An arginine stands out from one helix of RelE, the mRNA-degrading endonuclease of a Streptosporangiaceae RelBE toxin-antitoxin system, beside a strand and a second helix bearing valines. The binder for this site is a 122-residue nanobody. All structures here are computed rather than measured, and the effect of each substitution is inferred from the predicted interface.

Target sequence: MSEYERAPFELVVGAAARRAISDKLPADIAVGAVEFITSALLENPYRVGKELHEPLTGVHSARLMRDWRILYEIHDEQEPREVHILDIRHRADAYQRR

Starting nanobody: QVQLVESGGGLVQAGGSLRLSCAASGLTDDILWIGWFRQAPGKEREFVAAILWAGVIFYADSVKGRFTISRDNSKNTQYLQMNSLKPEDTAVYYCAADSKYYSRRSPRADYWGQGTQVTVSS

The predicted pose of the binder on its target:
Amino acid sequence: MSEYERAPFELVVGAAARRAISDKLPADIAVGAVEFITSALLENPYRVGKELHEPLTGVHSARLMRDWRILYEIHDEQEPREVHILDIRHRADAYQRR
Amino acid sequence: QVQLVESGGGLVQAGGSLRLSCAASGLTDDILWIGWFRQAPGKEREFVAAILWAGVIFYADSVKGRFTISRDNSKNTQYLQMNSLKPEDTAVYYCAADSKYYSRRSPRADYWGQGTQVTVSS
């Protein structure tokens, strides 16, 4: 389903993801996260990750380098369309709720 | 209230340099980027450079290698050092910031300064 004429997604970064980037991630991972979420992820959020199963239905996960995951939601039924970055976690604990 | 005030514009000969400043006040912790756009007469406003958090910096291709963006967090001020200026760099330069991120080519932001004129003569 091609939408060549729609405005680009806006990026919204949630508090947990902001704290991760600012305080918790190794510096190179934080830089990589910012680069990825502002480019490839925002350009095609459906392609770069996969929707998770219940109870996390609606949440998508994309790989960031080998050991990290970006959790995000796609809000495609509104204008402007938005991608909400929820958290960035190590793969060992990526799918735990809080 | 977020306020952005630009300074440092002026007249300079081709090949010269200028340093623009953007003094920011009222920045909230949800601001994702601060940066510069420019608008020449009769043209659309275009992206120049931005600093995102984690220190990620983007430049427009037309200024890469000639312009350098930096930030002094102690003064809530960002700088755009413009070297090797060309007549086509003539424009009003706007500081901008937002808590949302759009395409790098989109001249959209919630917060804009009033602009500072840069004129490069041949």
């Amino acid at each position: 389903m091609s939408e060549y004429e729609r405005a680009p997604f806006e990026l919204v970064v949630g508090a947990a993801a902001r704290r991760a980037i600012s305080d918790k991630l190794p510096a190179d991972i934080a830089v990589g996260a910012v680069e990825f979420i502002t480019s490839a992820l925002l350009e095609n959020p459906y392609r770069v990750g996969k929707e998770l199963h219940e109870p996390l239905t609606g949440v998508h996960s994309a790989r960031l380098m080998r050991d990290w995951r970006i959790l995000y939601e796609i809000h495609d039924e509104q204008e402007p369309r938005e991608v909400h970055i929820l958290d960035i976690r190590h793969r060992a604990d990526a799918y735990q709720r809080r | 209230q977020v306020q952005l005030v630009e300074s440092g514009g002026g007249l300079v000969q081709a090949g010269g340099s200028l340093r623009l400043s953007c003094a920011a006040s009222g920045l909230t912790d949800d601001i994702l980027w601060i940066g510069w756009f420019r608008q020449a007469p009769g043209k659309e406003r275009e992206f120049v450079a931005a600093i995102l958090w984690a220190g990620v910096i983007f430049y427009a291709d037309s200024v890469k290698g000639r312009f350098t963006i930096s930030r002094d967090n102690s003064k809530n001020t960002q700088y755009l050092q413009m070297n090797s200026l060309k007549p086509e760099d003539t424009a009003v330069y706007y500081c901008a910031a937002d808590s949302k991120y759009y395409s790098r080519r989109s001249p959209r932001a919630d917060y804009w300064g009033q602009g500072t004129q840069v004129t490069v003569s041949s």

Numbering runs sequentially along each chain rather than by an antibody scheme. Substitutions are always in the binder, and each design derives from the parent sequence, the best so far.

L32->F enlarges a CDR1 leucine that rests against target V13. Relative to the parent sequence, predicted binding is essentially unchanged, and leucine stays. The ring meets target L11 and T38 instead, while binder K100 gains contact with target E10 and binder R108 loses its salt bridge there, perhaps an even trade.

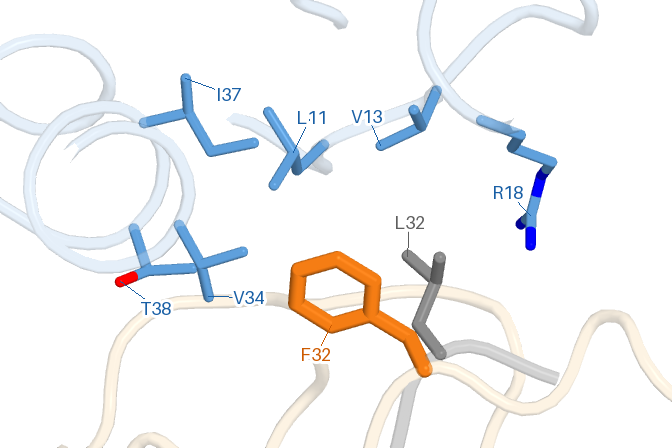
L32->F, with the old side chain gray, the new one orange and target residues including L11, V13 and T38 blue. Dashes in these pictures mark polar contacts in a single prediction; only those that persist from model to model count as bonds in the text.

W53->M + Y102->G replaces a CDR2 tryptophan touching target V13, R18, I21 and V34, and a CDR3 tyrosine touching target E10. Introducing the pair is predicted to lower binding sharply. No reliable pose emerges, possibly because two aromatic surfaces vanish together.

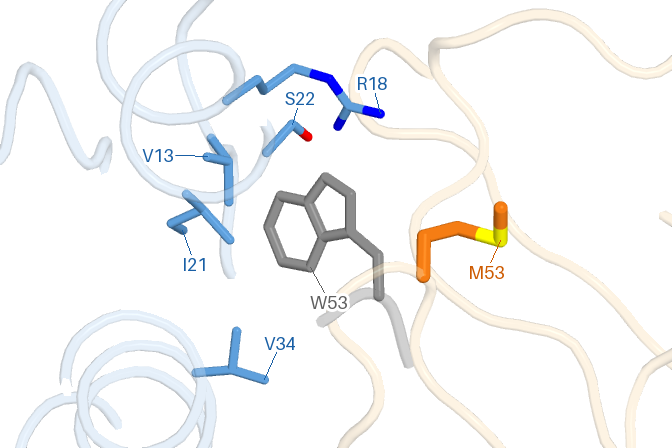
W53->M overlaid on the parent pose, near target V13, R18 and I21.

D30->Q removes a CDR1 charge that only grazes target R18. The computed effect on binding is negligible, so aspartate remains. Q30 makes a backbone hydrogen bond to that arginine, but binder W53 loses contact with it, which may cancel any gain.

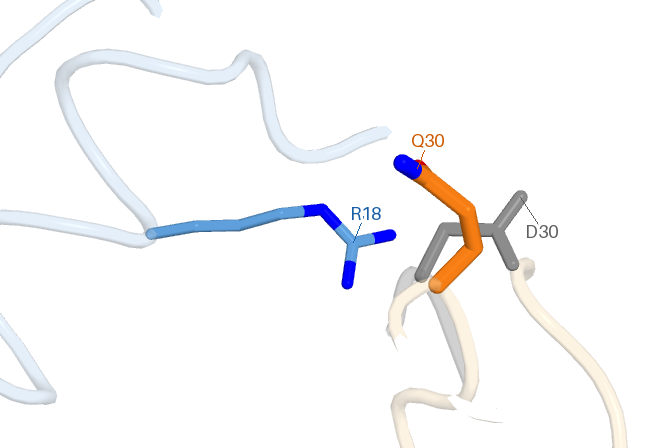
D30->Q beside target R18.

A54->V + V56->L + Y102->R alters residues lying against target A30 and V31, against V31, V34 and E35, and against E10, respectively. Predicted binding deteriorates greatly. The complex is too uncertain to read, though larger CDR2 side chains could crowd the helix.

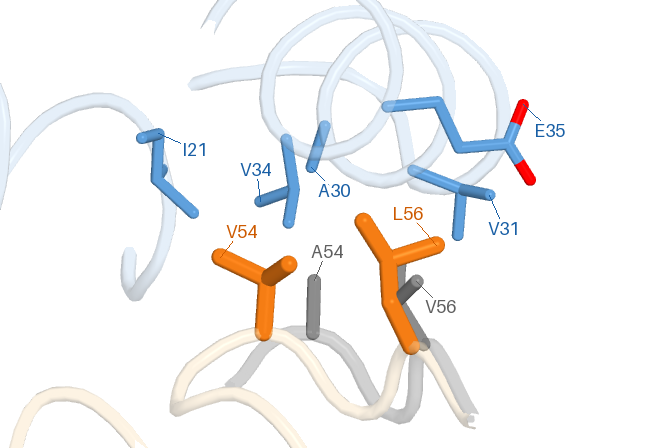
A54->V + V56->L overlaid on the parent pose, near target A30, V31 and V34.

S103->T adds a methyl group where CDR3 meets target P8. Introducing it is expected to leave binding intact, and serine is retained. Threonine only brushes the proline, suggesting that this contact matters little.

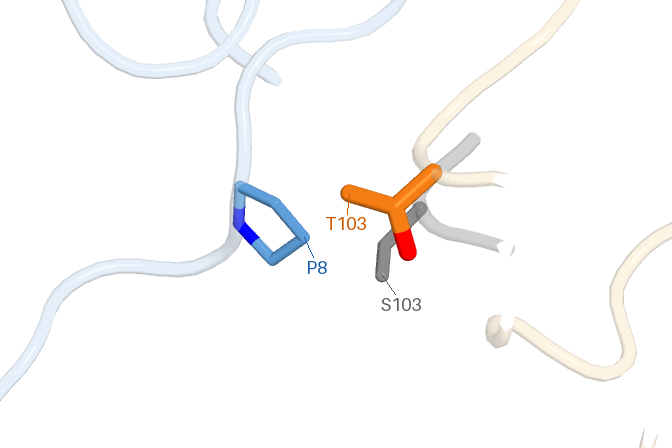
S103->T beside target P8.

K100->D + Y101->S + Y102->R rewrites the middle of CDR3. The lysine skims target E10, L11 and V12; Y101 pairs its backbone with target L11 and touches L11, T38 and L42; Y102 meets target E10. The modelled effect is strongly unfavorable, with no dependable pose. An acid near target E10 and the lost rings are both plausible causes.

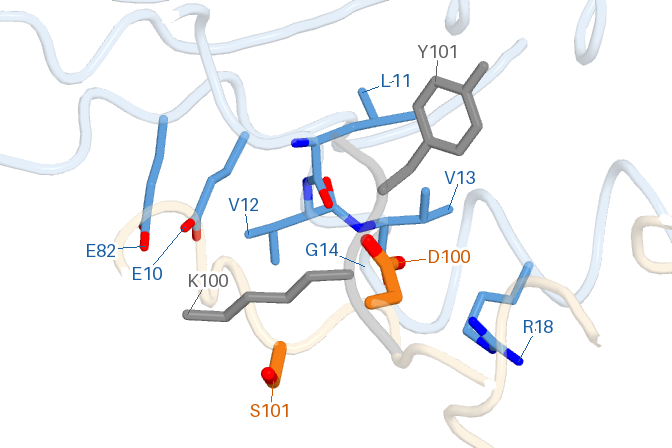
K100->D + Y101->S overlaid on the parent pose, near target E10, L11 and V12.

L32->K + W53->Y + Y102->D changes the leucine on target V13, the tryptophan spanning V13, R18, I21 and V34, and the tyrosine on E10. Against the parent sequence, predicted binding falls steeply. The binder cannot be placed with confidence; lysine may suit the nonpolar patch poorly, and aspartate may repel target E10.

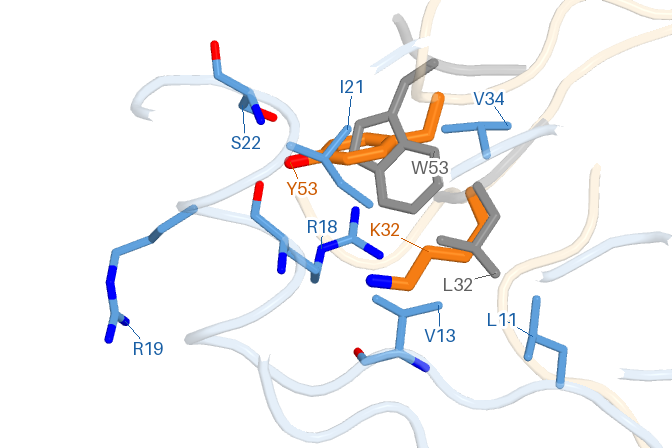
L32->K + W53->Y overlaid on the parent pose, near target V13, R18 and I21.

W53->R + P107->G replaces that same tryptophan and a CDR3 proline with no lasting target contact. Introducing both is predicted to weaken binding greatly. No convincing complex forms, perhaps through repulsion from target R18 or a more flexible CDR3.

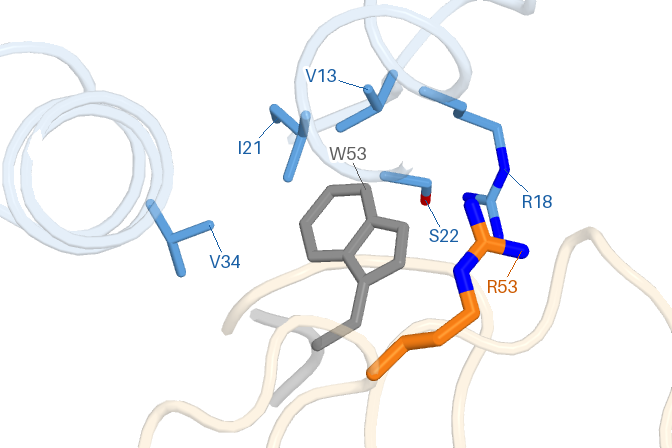
W53->R overlaid on the parent pose, near target R18, I21 and V34.

W53->L alone puts a smaller aliphatic side chain where the indole covers target V13, R18, I21 and V34. The computed effect is strongly favorable, and this design becomes the parent sequence. Leucine touches only target R18 and I21. The reduced contact does not itself explain the gain, but a compact group may seat more easily against the helix.

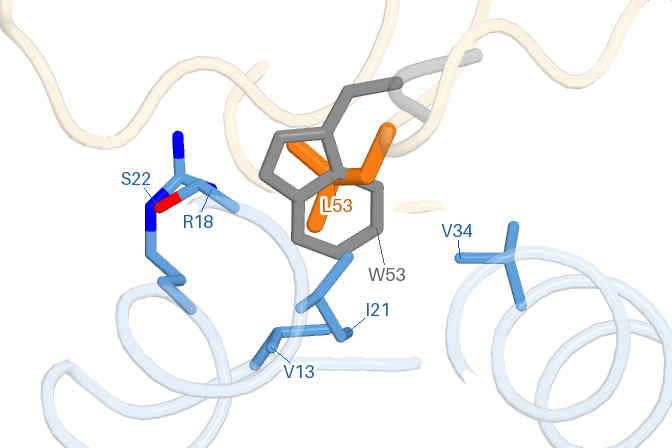
W53->L among target V13, R18, I21 and V34.

D30->Q + L32->D changes an aspartate that now makes a backbone hydrogen bond to target R18, and a leucine on target L11 and V13. Predicted binding deteriorates severely. Q30 loses steady contact, D32 forms a salt bridge with target R18, and binder L52 reaches target T38. Since D30->Q was neutral earlier, the likelier cost is lost nonpolar cover over the strand.

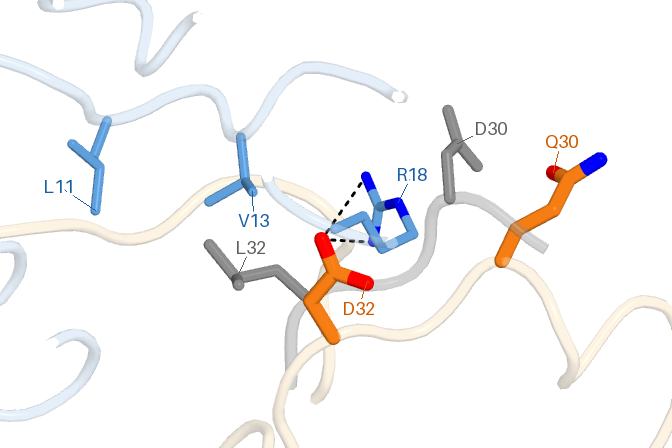
D30->Q + L32->D near target L11, V13 and R18.

R105->S + R108->G removes two CDR3 arginines, the first grazing target P8 and the second forming a salt bridge with target E10. Introducing them is expected to lower binding sharply. The pose becomes uncertain, consistent with a need for positive charge near this acidic residue, although glycine could also loosen the loop.

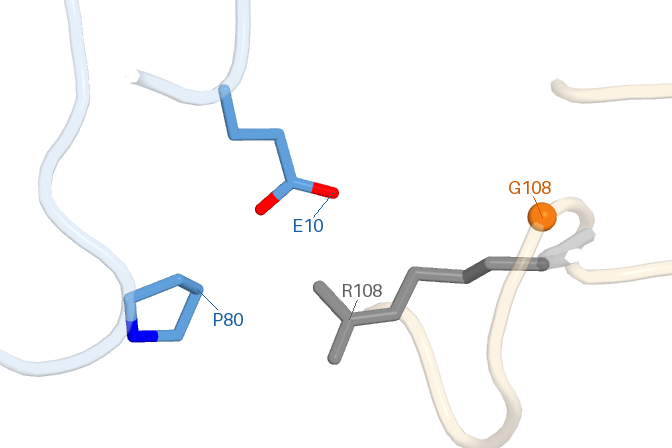
R108->G overlaid on the parent pose, near target E10 and P80.

F58->Y + S99->R alters a CDR2 ring resting on target T38 and a CDR3 serine just reaching target L11. The modelled effect is favorable, and both enter the parent sequence. Y58 hydrogen-bonds to target T38, while R99 lightly touches target L11 and R18. Either substitution could supply the gain.

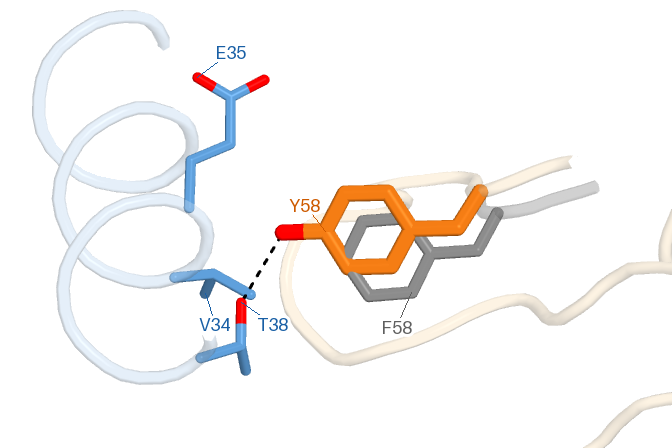
F58->Y near target V34, E35 and T38.

L53->W restores tryptophan where leucine meets target R18 and I21. Relative to the new parent sequence, predicted binding deteriorates, so leucine stays. The indole adds target V13, and binder D30 settles against target R18. Contact is again broader with tryptophan, suggesting that fit matters more than coverage here.

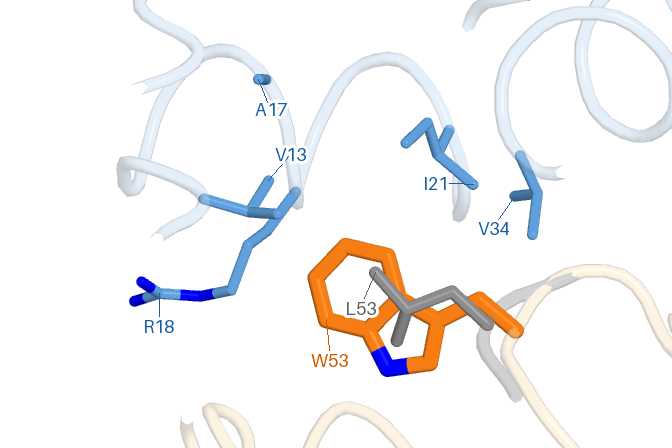
L53->W near target V13, R18 and I21.

L32->R + A54->P + Y101->H changes all three loops: the leucine on target L11 and V13, the alanine on A30 and V31, and the tyrosine that pairs with L11 and touches T38 and L42. Introducing the set is predicted to lower binding greatly. The binder adopts another pose, with R32 against target V34 and E35 and hydrogen-bonded to T38. P54 makes a backbone hydrogen bond to target R18, and H101 has no stable contact. Losing the strand pairing may account for the drop.

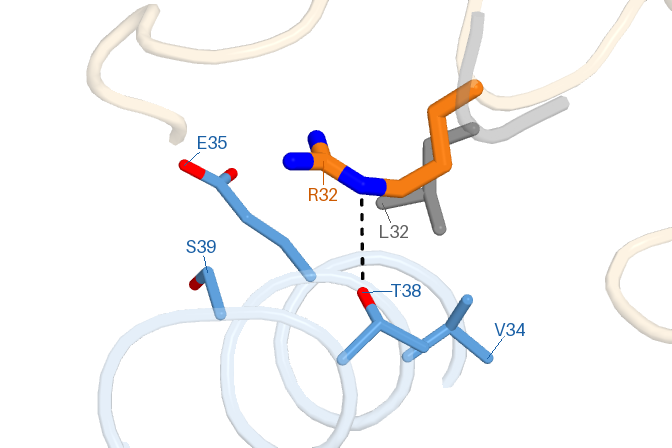
L32->R near target V34, E35 and T38, with the old binder overlaid on the new pose.

L53->F + V56->H + Y58->A replaces the CDR2 leucine on target R18 and I21, the valine on V31, V34 and E35, and the tyrosine bonded to T38. The computed effect is strongly unfavorable, and no trustworthy pose results. Two new rings may crowd the helices, while alanine probably cannot reach the threonine.

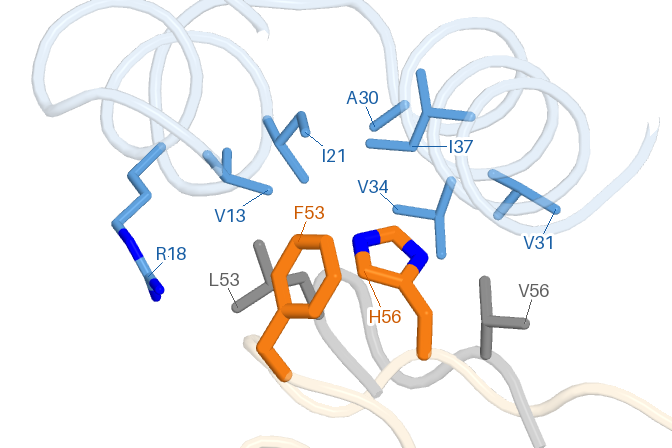
L53->F + V56->H near target R18, I21, V31 and V34.

Y58->F + K100->M + Y102->F changes the tyrosine bonded to target T38, a lysine that now touches target V12 and forms salt bridges with E10 and E82, and the tyrosine on target P8 and E10. Predicted binding improves, and all three join the parent sequence. F58 rests on target T38, M100 touches target V12 and pairs its backbone with V13, and F102 pairs its backbone with target L11. Target E10 exchanges its salt bridge with binder R108 for one with R105, and gains a hydrogen bond from binder S103 and contact with Y101. This shift of CDR3 along the strand may explain the gain, though no single substitution can be credited.

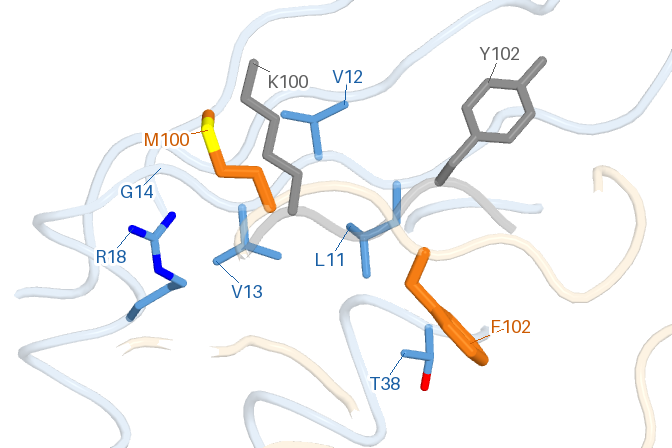
K100->M + Y102->F near target L11, V12 and V13, with the old binder overlaid on the new pose.

R104->K shortens a CDR3 residue that hydrogen-bonds to the backbone of target T38. Introducing it is expected to leave binding about the same, and arginine is kept. Lysine makes no persistent contact, so that bond appears dispensable.

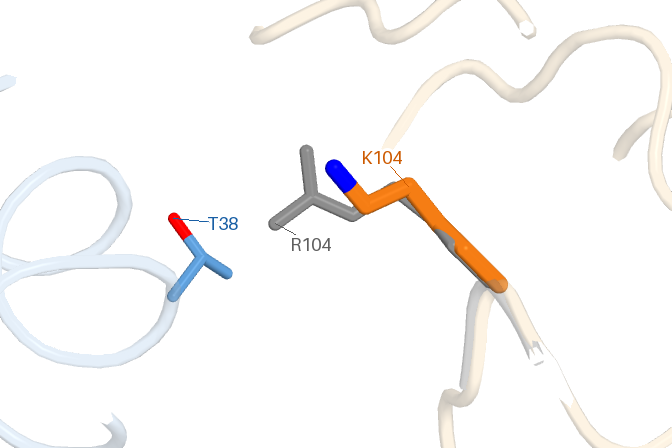
R104->K beside target T38.

M100->K returns lysine to the position touching target V12 and paired with V13. There is essentially no computed effect, and methionine stays. Lysine keeps both contacts, which suggests that the earlier gain owes more to the substitutions at binder positions 58 or 102.

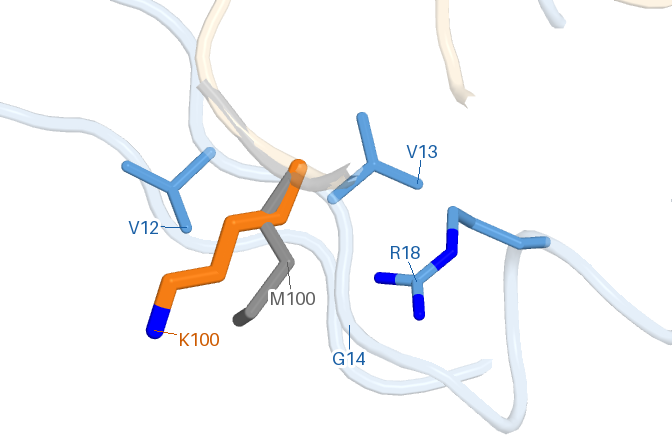
M100->K near target V12, V13 and G14.

The best design overall carries W53->L + S99->R + K100->M + Y102->F, with position 58 back at phenylalanine. It is predicted to bind far better than the starting nanobody, and its interface is modelled with confidence.

Final sequence: QVQLVESGGGLVQAGGSLRLSCAASGLTDDILWIGWFRQAPGKEREFVAAILLAGVIFYADSVKGRFTISRDNSKNTQYLQMNSLKPEDTAVYYCAADRMYFSRRSPRADYWGQGTQVTVSS

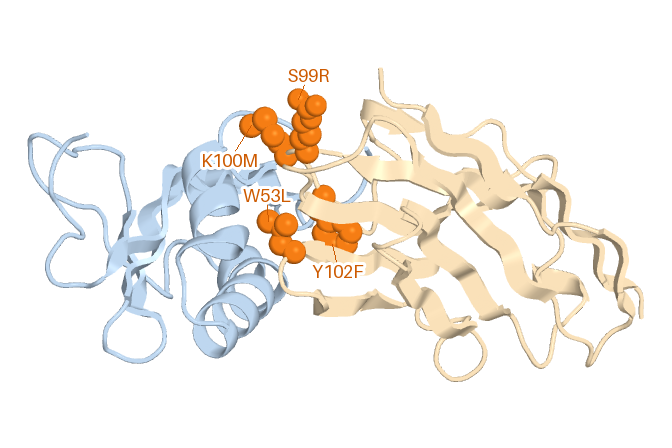
The whole final complex, with the target pale blue, the binder pale orange and side chains that differ from the start as orange spheres.

On the target's helices, the predictions favor compact nonpolar side chains. The clearest preference is leucine over tryptophan at binder position 53, against target R18 and I21. Binder L52, A54 and V56 cover the patch around target A30, V31 and V34, an aromatic ring at position 58 meets target T38, and binder D30 offers target R18 a salt bridge.

Along the strand, they favor a hydrophobic residue at binder position 32 and backbone pairing from positions 100 and 102 to target V13 and L11. Methionine or lysine serves at 100, and the best design keeps rings at 101 and 102, with binder R105 and R108 facing target E10 and E82.

The predictions disfavor designs that put a charge at binder position 32 or 53, enlarge 54 and 56, strip the rings from 101 and 102, or remove both R105 and R108. Those warnings all come from combined substitutions, so each is less certain than the preference for leucine at 53.